Interviewer: The target is a head decoration protein from unclassified Spirochaetota, possibly a single domain of it: MKDQKSLIDARIAVPVTVGKASVEGNAIDRTGFEAVTIAAVIGAGAYAADKTVRTVLLESEDGIAFTEVPANKVVGDPVVADAVLGNDLVVTLGYIGDAKYTRLDYEVEGVLAADVTLYAMAVLGHPALSPVA

The starting design is an 81-residue minibinder: SERERLREIIERVETLLEELERNRDELSEEEIYEYLEEMLELLAEVAGEEFKKMFNYLKGGPPSAIIAFVKAALQMLKELA

Structure prediction before any mutation:
């Protein structure tokens, strides 16, 4: 029986989290794929200039030590929720760097007025060995 | 061929996405999720095992998050076709 190669796959980047604290996402191992795109949700809430949530995209070679991805390796704009959101906000971020792992964190600044819902999904694509080549 | 099937999947998902977005204001929530489920089932034909689980995880959230997820997957596939 021949092995099948997937053209895309998916990971839970940040499991559904309800609270007021910063969230560290899952390390996403992109072995076998060249690209990662994250669809991140910042739930509706009463954010303000001194009560913020921001998305932070990180990279790592070993899945343990993560550093923030330089802006030139990110497709799309990371977001800071710093004003009232009446509806959930969806942010799309692409990683085009070379590190084996990427991770999305949510960083909270200040004391949020109420619990908020944060979660994200990743799509892995561009297989390292193209099935059509 | 596998390449022809990939192109068929891309075209069908694009059509469904266009129909959904054009008619969104007229569709019930149930109808919106039916469109999204069909798109995810098509994409799953060329996707890994974790992708197949995502609809069950995503269907509790807003349709806009699922749409963003589908668009990301679709764009990646279009770059291969």
């Amino acid at each position: 029986m021949k092995d099948q190669k997937s053209l895309i796959d998916a990971r839970i980047a940040v499991p559904v989290t309800v609270g007021k604290a910063s969230v560290e996402g899952n390390a996403i191992d992109r072995t076998g794929f060249e690209a990662v795109t994250i669809a991140a949700v910042i739930g509706a809430g009463a954010y303000a200039a001194d009560k913020t949530v921001r998305t932070v995209l990180l990279e790592s070679e070993d899945g343990i030590a993560f550093t923030e991805v330089p802006a030139n390796k990110v497709v799309g704009d990371p977001v800071v929720a710093d004003a009232v959101l009446g509806n959930d906000l969806v942010v799309t971020l692409g990683y085009i760097g070379d590190a084996k792992y990427t991770r999305l964190d949510y960083e909270v600044e200040g004391v949020l007025a109420a619990d908020v819902t944060l979660y994200a999904m990743a799509v892995l694509g561009h297989p390292a060995l193209s099935p059509v080549a | 061929s596998e390449r022809e099937r990939l192109r068929e999947i891309i075209e069908r998902v694009e059509t469904l996405l266009e129909e959904l977005e054009r008619n969104r204001d007229e569709l019930s929530e149930e109808e919106i999720y039916e469109y999204l489920e069909e798109m995810l089932e098509l994409l799953a034909e060329v996707a890994g095992e974790e992708f197949k689980k995502m609809f069950n995880y995503l269907k509790g959230g807003p349709p806009s998050a699922i749409i963003a997820f589908v668009k990301a997957a679709l764009q990646m596939l279009k770059e291969l076709a």

Where do they meet?

Designer: The binder's helices cover a largely nonpolar strand surface, including the target's Ala10, Ile12, Thr37, Met121 and Val123, and the neighboring loop at Leu7 and Ile8. Every structure and binding outcome here comes from prediction, and none from an assay.

Interviewer: Edits are always to the binder, and each trial is compared with the reference, the best design so far. Take Glu50→Gly/Met76→Tyr. Glu50's backbone hydrogen-bonds to the target's Asp9, and Met76, in helix 4, rests on Ala35 to Thr37 and Val123 to Gly125.

Designer: The pair is expected to help and becomes the reference. Gly50 keeps the backbone bond. Tyr76 covers much the same patch, reaches His126 and hydrogen-bonds to Thr37. A ring with a polar tip plausibly suits that spot, though Gly50 may contribute.

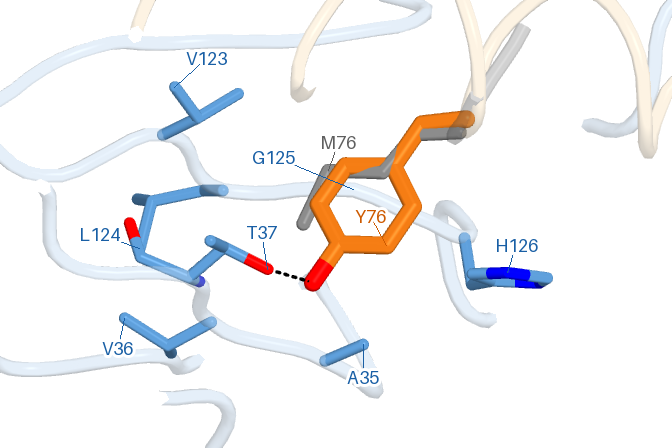
Met76→Tyr near the target's Thr37, Val123 and His126, with the old side chain gray, the new one orange and target residues blue. Each close-up shows one of several predicted models, with close polar atoms joined by dashes; the text counts only contacts that most of the models share.

Interviewer: What about Glu45→Trp/Glu79→Arg? Glu45 has no steady contact, while Glu79 hydrogen-bonds to the target's His126.

Designer: That is expected to hurt. Trp45 finds no partner, Arg79 only grazes the target, and Tyr76 slips off His126. The lost hydrogen bond is a likely cause.

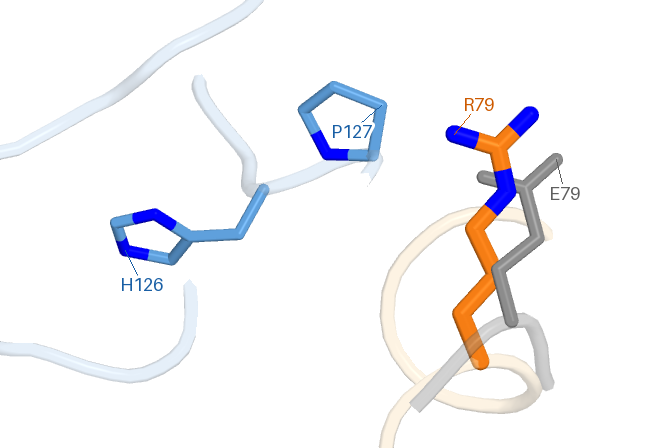
Glu79→Arg beside the target's His126 and Pro127.

Interviewer: And Ala47→Val/Glu49→Met? Ala47, in the loop after helix 2, sits against the target's Ile8, and Glu49 brushes Asp9.

Designer: I expect it to hurt badly. Val47 still meets Ile8 and Met49 holds nothing, but the binder's Val46 loses its backbone bond and packing with Leu7. A branched side chain may distort this turn.

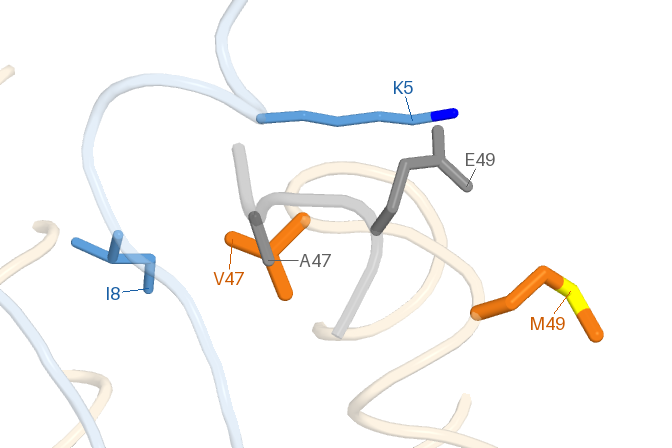
Ala47→Val/Glu49→Met with the target's Lys5 and Ile8.

Interviewer: In Phe51→Lys/Phe69→Leu, the old residues both touch the target's Ala10. Phe51 also bonds to Asp9 through its backbone, and Phe69 covers Met121 to Val123.

Designer: These are expected to hurt greatly. Lys51 gains a salt bridge to Asp9, but both positions leave Ala10, and the binder's Gly48 and Gly50 lose backbone bonds. One charge pair probably cannot repay that.

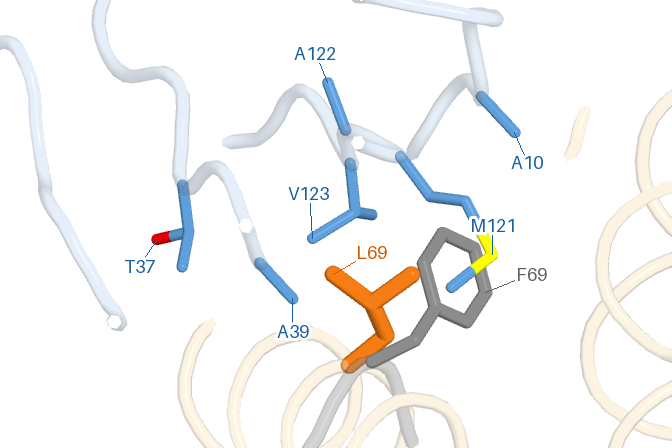
Phe69→Leu among the target's Ala10, Met121 and Val123.

Interviewer: How does Glu2→Met/Glu79→Ser fare? Glu2, in helix 1, hardly reaches the target's Asp3, and Glu79 has its His126 bond.

Designer: It is expected to hurt a lot. Met2 picks up Gln4, but Ser79 has no steady contact, and the binder's Leu80 leaves Pro127. Serine seems too short to secure this end of helix 4.

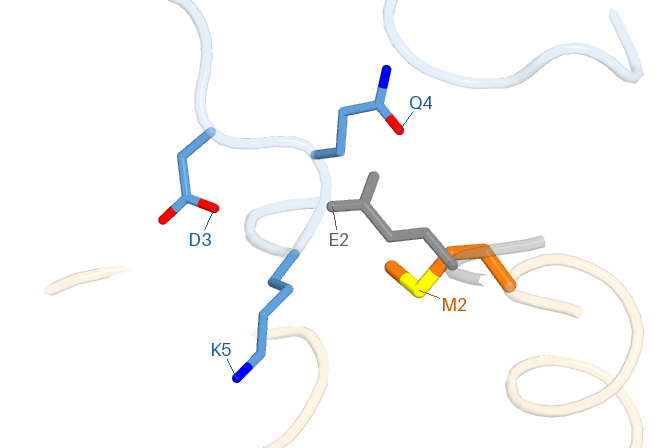
Glu2→Met near the target's Asp3, Gln4 and Lys5.

Interviewer: Consider Leu43→Val/Pro62→Ala/Glu79→Arg. The original residues contact the target's Ile8, Tyr119 and His126, respectively.

Designer: Together they are expected to hurt. Ala62 gains a backbone bond to Tyr119, but Val43 and Arg79 only skim their partners, and Val46 loses its backbone bonds. Replacing Glu79 again accompanies a setback, though never as a lone edit.

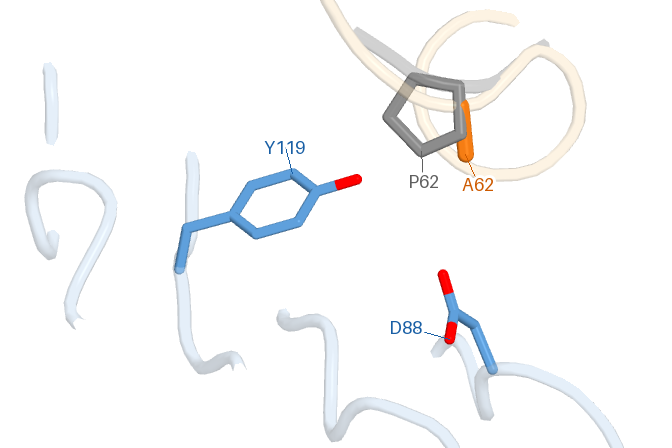
Pro62→Ala beside the target's Asp88 and Tyr119.

Interviewer: What of Ala72→Leu/Leu77→Glu, both in helix 4? Ala72 touches the target's Thr37, and Leu77 lies against Leu7 and Ile8.

Designer: The prediction is that it hurts severely. Leu72 adds Ala39, Thr92 and Val123, but Glu77 gives up Leu7, as does Val46's side chain. Putting a charge against that nonpolar loop is the likelier culprit.

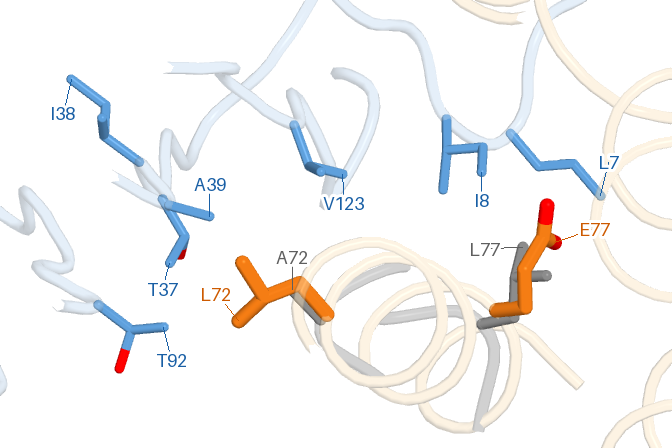
Ala72→Leu/Leu77→Glu with the target's Leu7, Ile8, Thr37 and Thr92.

Interviewer: Then Pro62→Met/Ala65→Gln/Ala73→Trp? Pro62 leans on the target's Tyr119. Ala65 lies just within reach of Val90 and Met121, among others, and Ala73 of Ile8 and Val123.

Designer: This is expected to hurt heavily. The binder has no reliable placement, so new contacts cannot be read. Perhaps those alanines occupy spaces too tight for large replacements.

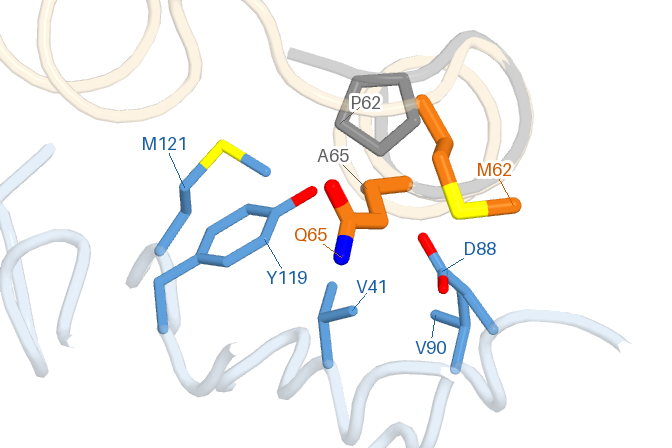
Ala65→Gln/Pro62→Met laid onto the earlier design's pose, near the target's Val90, Tyr119 and Met121.

Interviewer: And Glu49→Tyr/Ala73→His? Glu49 grazes the target's Asp9, and Ala73 grazes Ile8 and Val123.

Designer: I expect that to hurt sharply. Tyr49 stays peripheral. His73 presses on Ile8 and Val123, while Phe51 leaves Ala10 and Pro62 leaves Tyr119. The ring may wedge the surfaces apart.

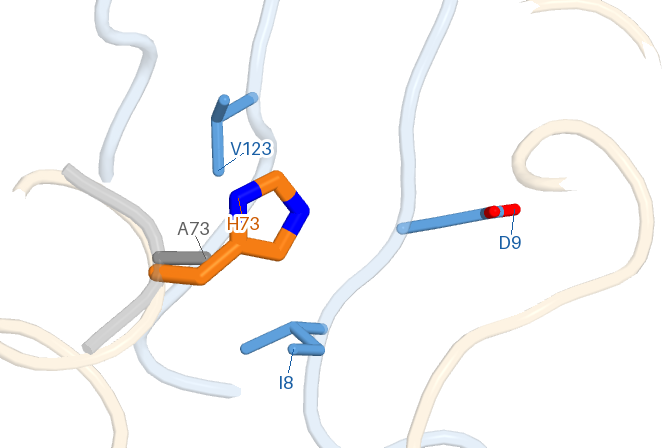
Ala73→His beside the target's Ile8, Asp9 and Val123.

Interviewer: Ala73→Met/Tyr76→Trp changes that same alanine and the tyrosine bonded to the target's Thr37.

Designer: It is expected to hurt a great deal, leaving the binder's position uncertain. Tryptophan lacks tyrosine's hydroxyl and methionine may crowd position 73, so either could be responsible.

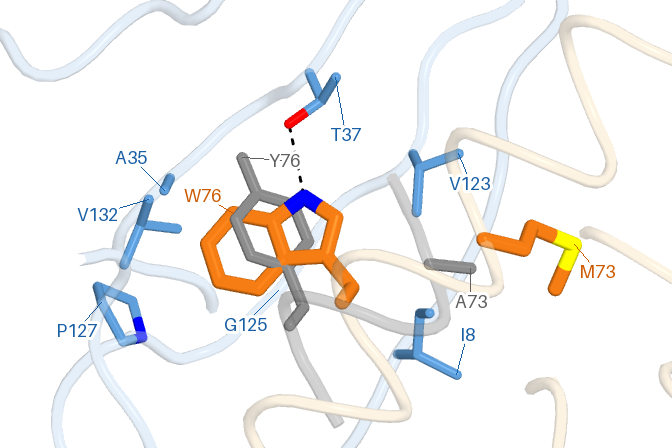
Tyr76→Trp/Ala73→Met with the target's Ile8, Thr37 and Val123.

Interviewer: What happens with Ala47→Ile/Leu77→Tyr? Both old residues touch the target's Ile8, and Leu77 also touches Leu7.

Designer: They are expected to hurt badly. Ile47 reaches Asp9, but Tyr77, Leu6 and Val46 all lose interactions with Leu7. Extra bulk probably disturbs the fit around that loop.

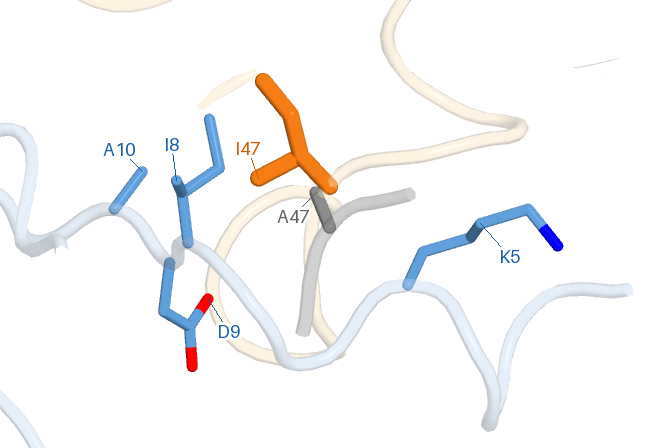
Ala47→Ile near the target's Ile8, Asp9 and Ala10.

Interviewer: How about Phe69→Ala/Ala73→Gln? Phe69 spans the target's Ala10 and Met121 to Val123, with Ala73 close to Val123.

Designer: That is expected to hurt greatly, and no dependable complex emerges. Removing the ring probably leaves a hollow, while glutamine brings polar bulk to a nonpolar spot.

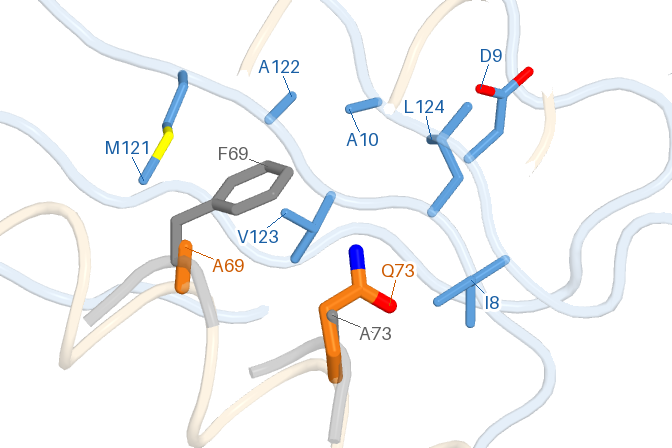
Phe69→Ala/Ala73→Gln among the target's Ile8, Ala10, Met121 and Val123.

Interviewer: Take Met54→Val/Gly61→Val. Met54, in helix 3, lies along the target's Ala10 to Ile12, and Gly61, in the following loop, has no lasting contact.

Designer: This is expected to help, giving a new reference. Val54 keeps the same partners. Val61 meets Tyr119 in place of Pro62, Ala65 joins it, and Tyr57 gains Pro15. Snugger nonpolar packing may explain it, though the edits' shares are unknown.

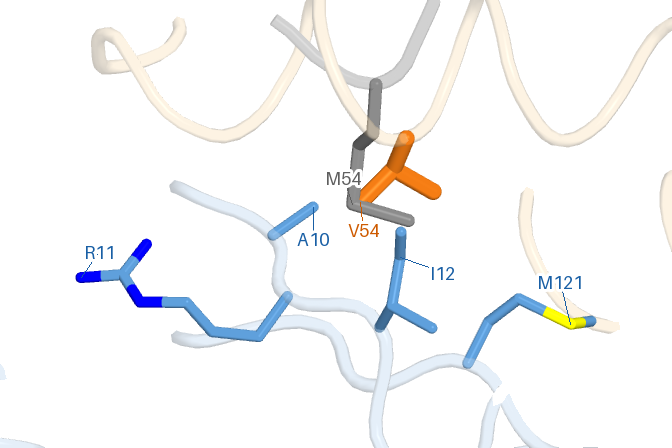
Met54→Val against the target's Ala10, Arg11 and Ile12.

Interviewer: And Tyr57→Phe/Ser64→Lys/Ala72→Ile? Tyr57 covers the target's Ile12, Pro15 and Val16, bonding to Val16's backbone. Ser64 skims Val90, and Ala72 touches Thr37 and Val123.

Designer: The trio is expected to help and is carried forward. Phe57 gives up the hydrogen bond but adds Tyr119 and Met121. Lys64 lies on Val90 and bonds to Asp88's backbone. Ile72 adds Ala39 and Thr92, as leucine does, suggesting that Glu77 explains that earlier setback. Broader coverage is the likely benefit.

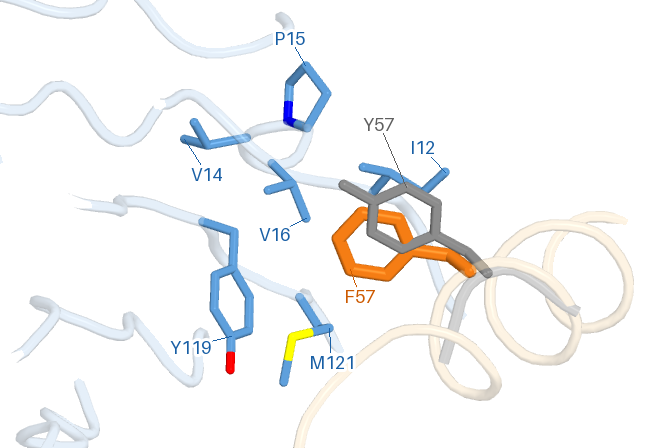
Tyr57→Phe among the target's Ile12, Val16, Tyr119 and Met121.

Interviewer: What about Arg3→Leu/Leu43→Tyr/Phe51→Tyr? Arg3 rests on the target's Val132, Leu43 now only brushes Ile8, and Phe51 bonds to Asp9 through its backbone.

Designer: It is expected to make little difference, so the reference stands. Leu3 loses Val132, while both tyrosines preserve the old contacts. These side chains appear to tolerate some change.

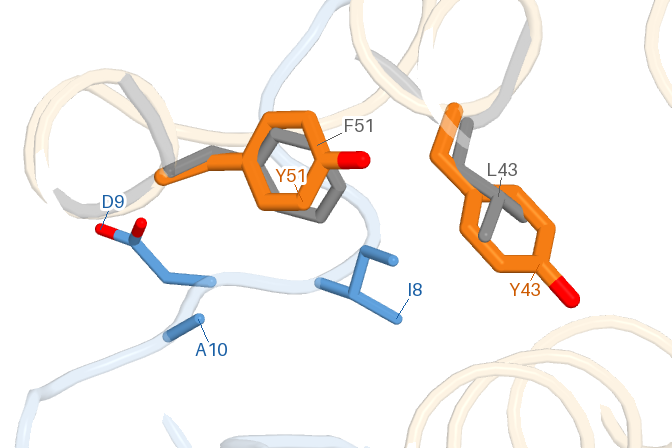
Phe51→Tyr/Leu43→Tyr near the target's Ile8, Asp9 and Ala10.

Interviewer: And Phe51→Leu/Phe69→His? Phe51 has that backbone bond, and Phe69 covers the target's Ala10, Met121 and Val123.

Designer: I expect them to hurt severely. Leu51 keeps the bond and touches Ala10, but His69 loses Ala10, Val54 leaves Ile12, and Phe57 leaves Pro15 and Val16. A smaller, polar ring probably supports this nonpolar center poorly.

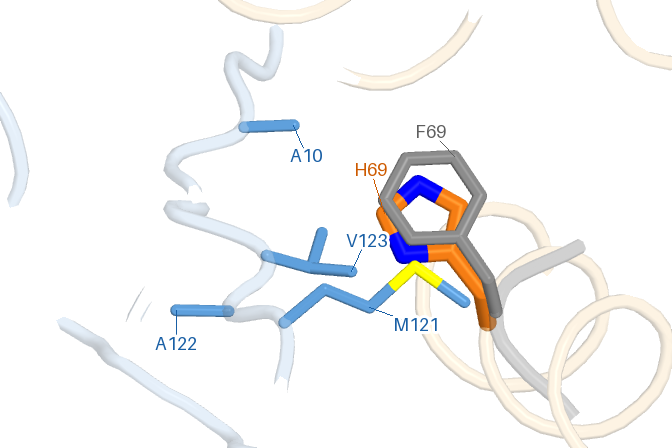
Phe69→His beside the target's Ala10, Met121 and Val123.

Interviewer: Which design comes out best?

Designer: The one carrying Glu50→Gly/Met54→Val/Tyr57→Phe/Gly61→Val/Ser64→Lys/Ala72→Ile/Met76→Tyr. It has a confidently modelled interface and is predicted to bind far better than the start.

Its sequence is: SERERLREIIERVETLLEELERNRDELSEEEIYEYLEEMLELLAEVAGEGFKKVFNFLKGVPPKAIIAFVKIALQYLKELA

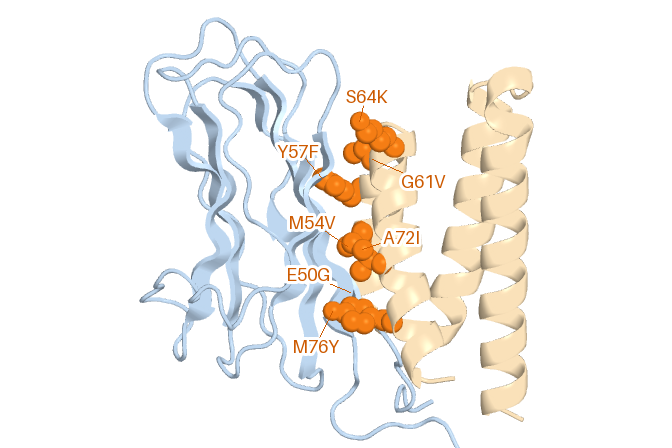
The whole final complex, with the target pale blue, the binder pale orange and side chains that differ from the start as orange spheres.

Interviewer: So what does this target want from a binder?

Designer: The predictions favor nonpolar coverage of its strands: Phe69 over Ala10, Met121 and Val123, flanked by Val54, Phe57, Val61 and Ile72. They favor hydrogen bonds around that patch, from Tyr76 to the target's Thr37, Glu79 to His126 and Lys64 to Asp88. The binder's backbone from 46 to 51 should stay bonded to the target's Leu7 through Asp9, with Leu77 alongside.

They disfavor enlarging Ala47 or Ala73, shrinking Phe69, replacing Glu79, or putting charge or a ring at 77. Because the edits come in groups, each single-position preference remains an inference.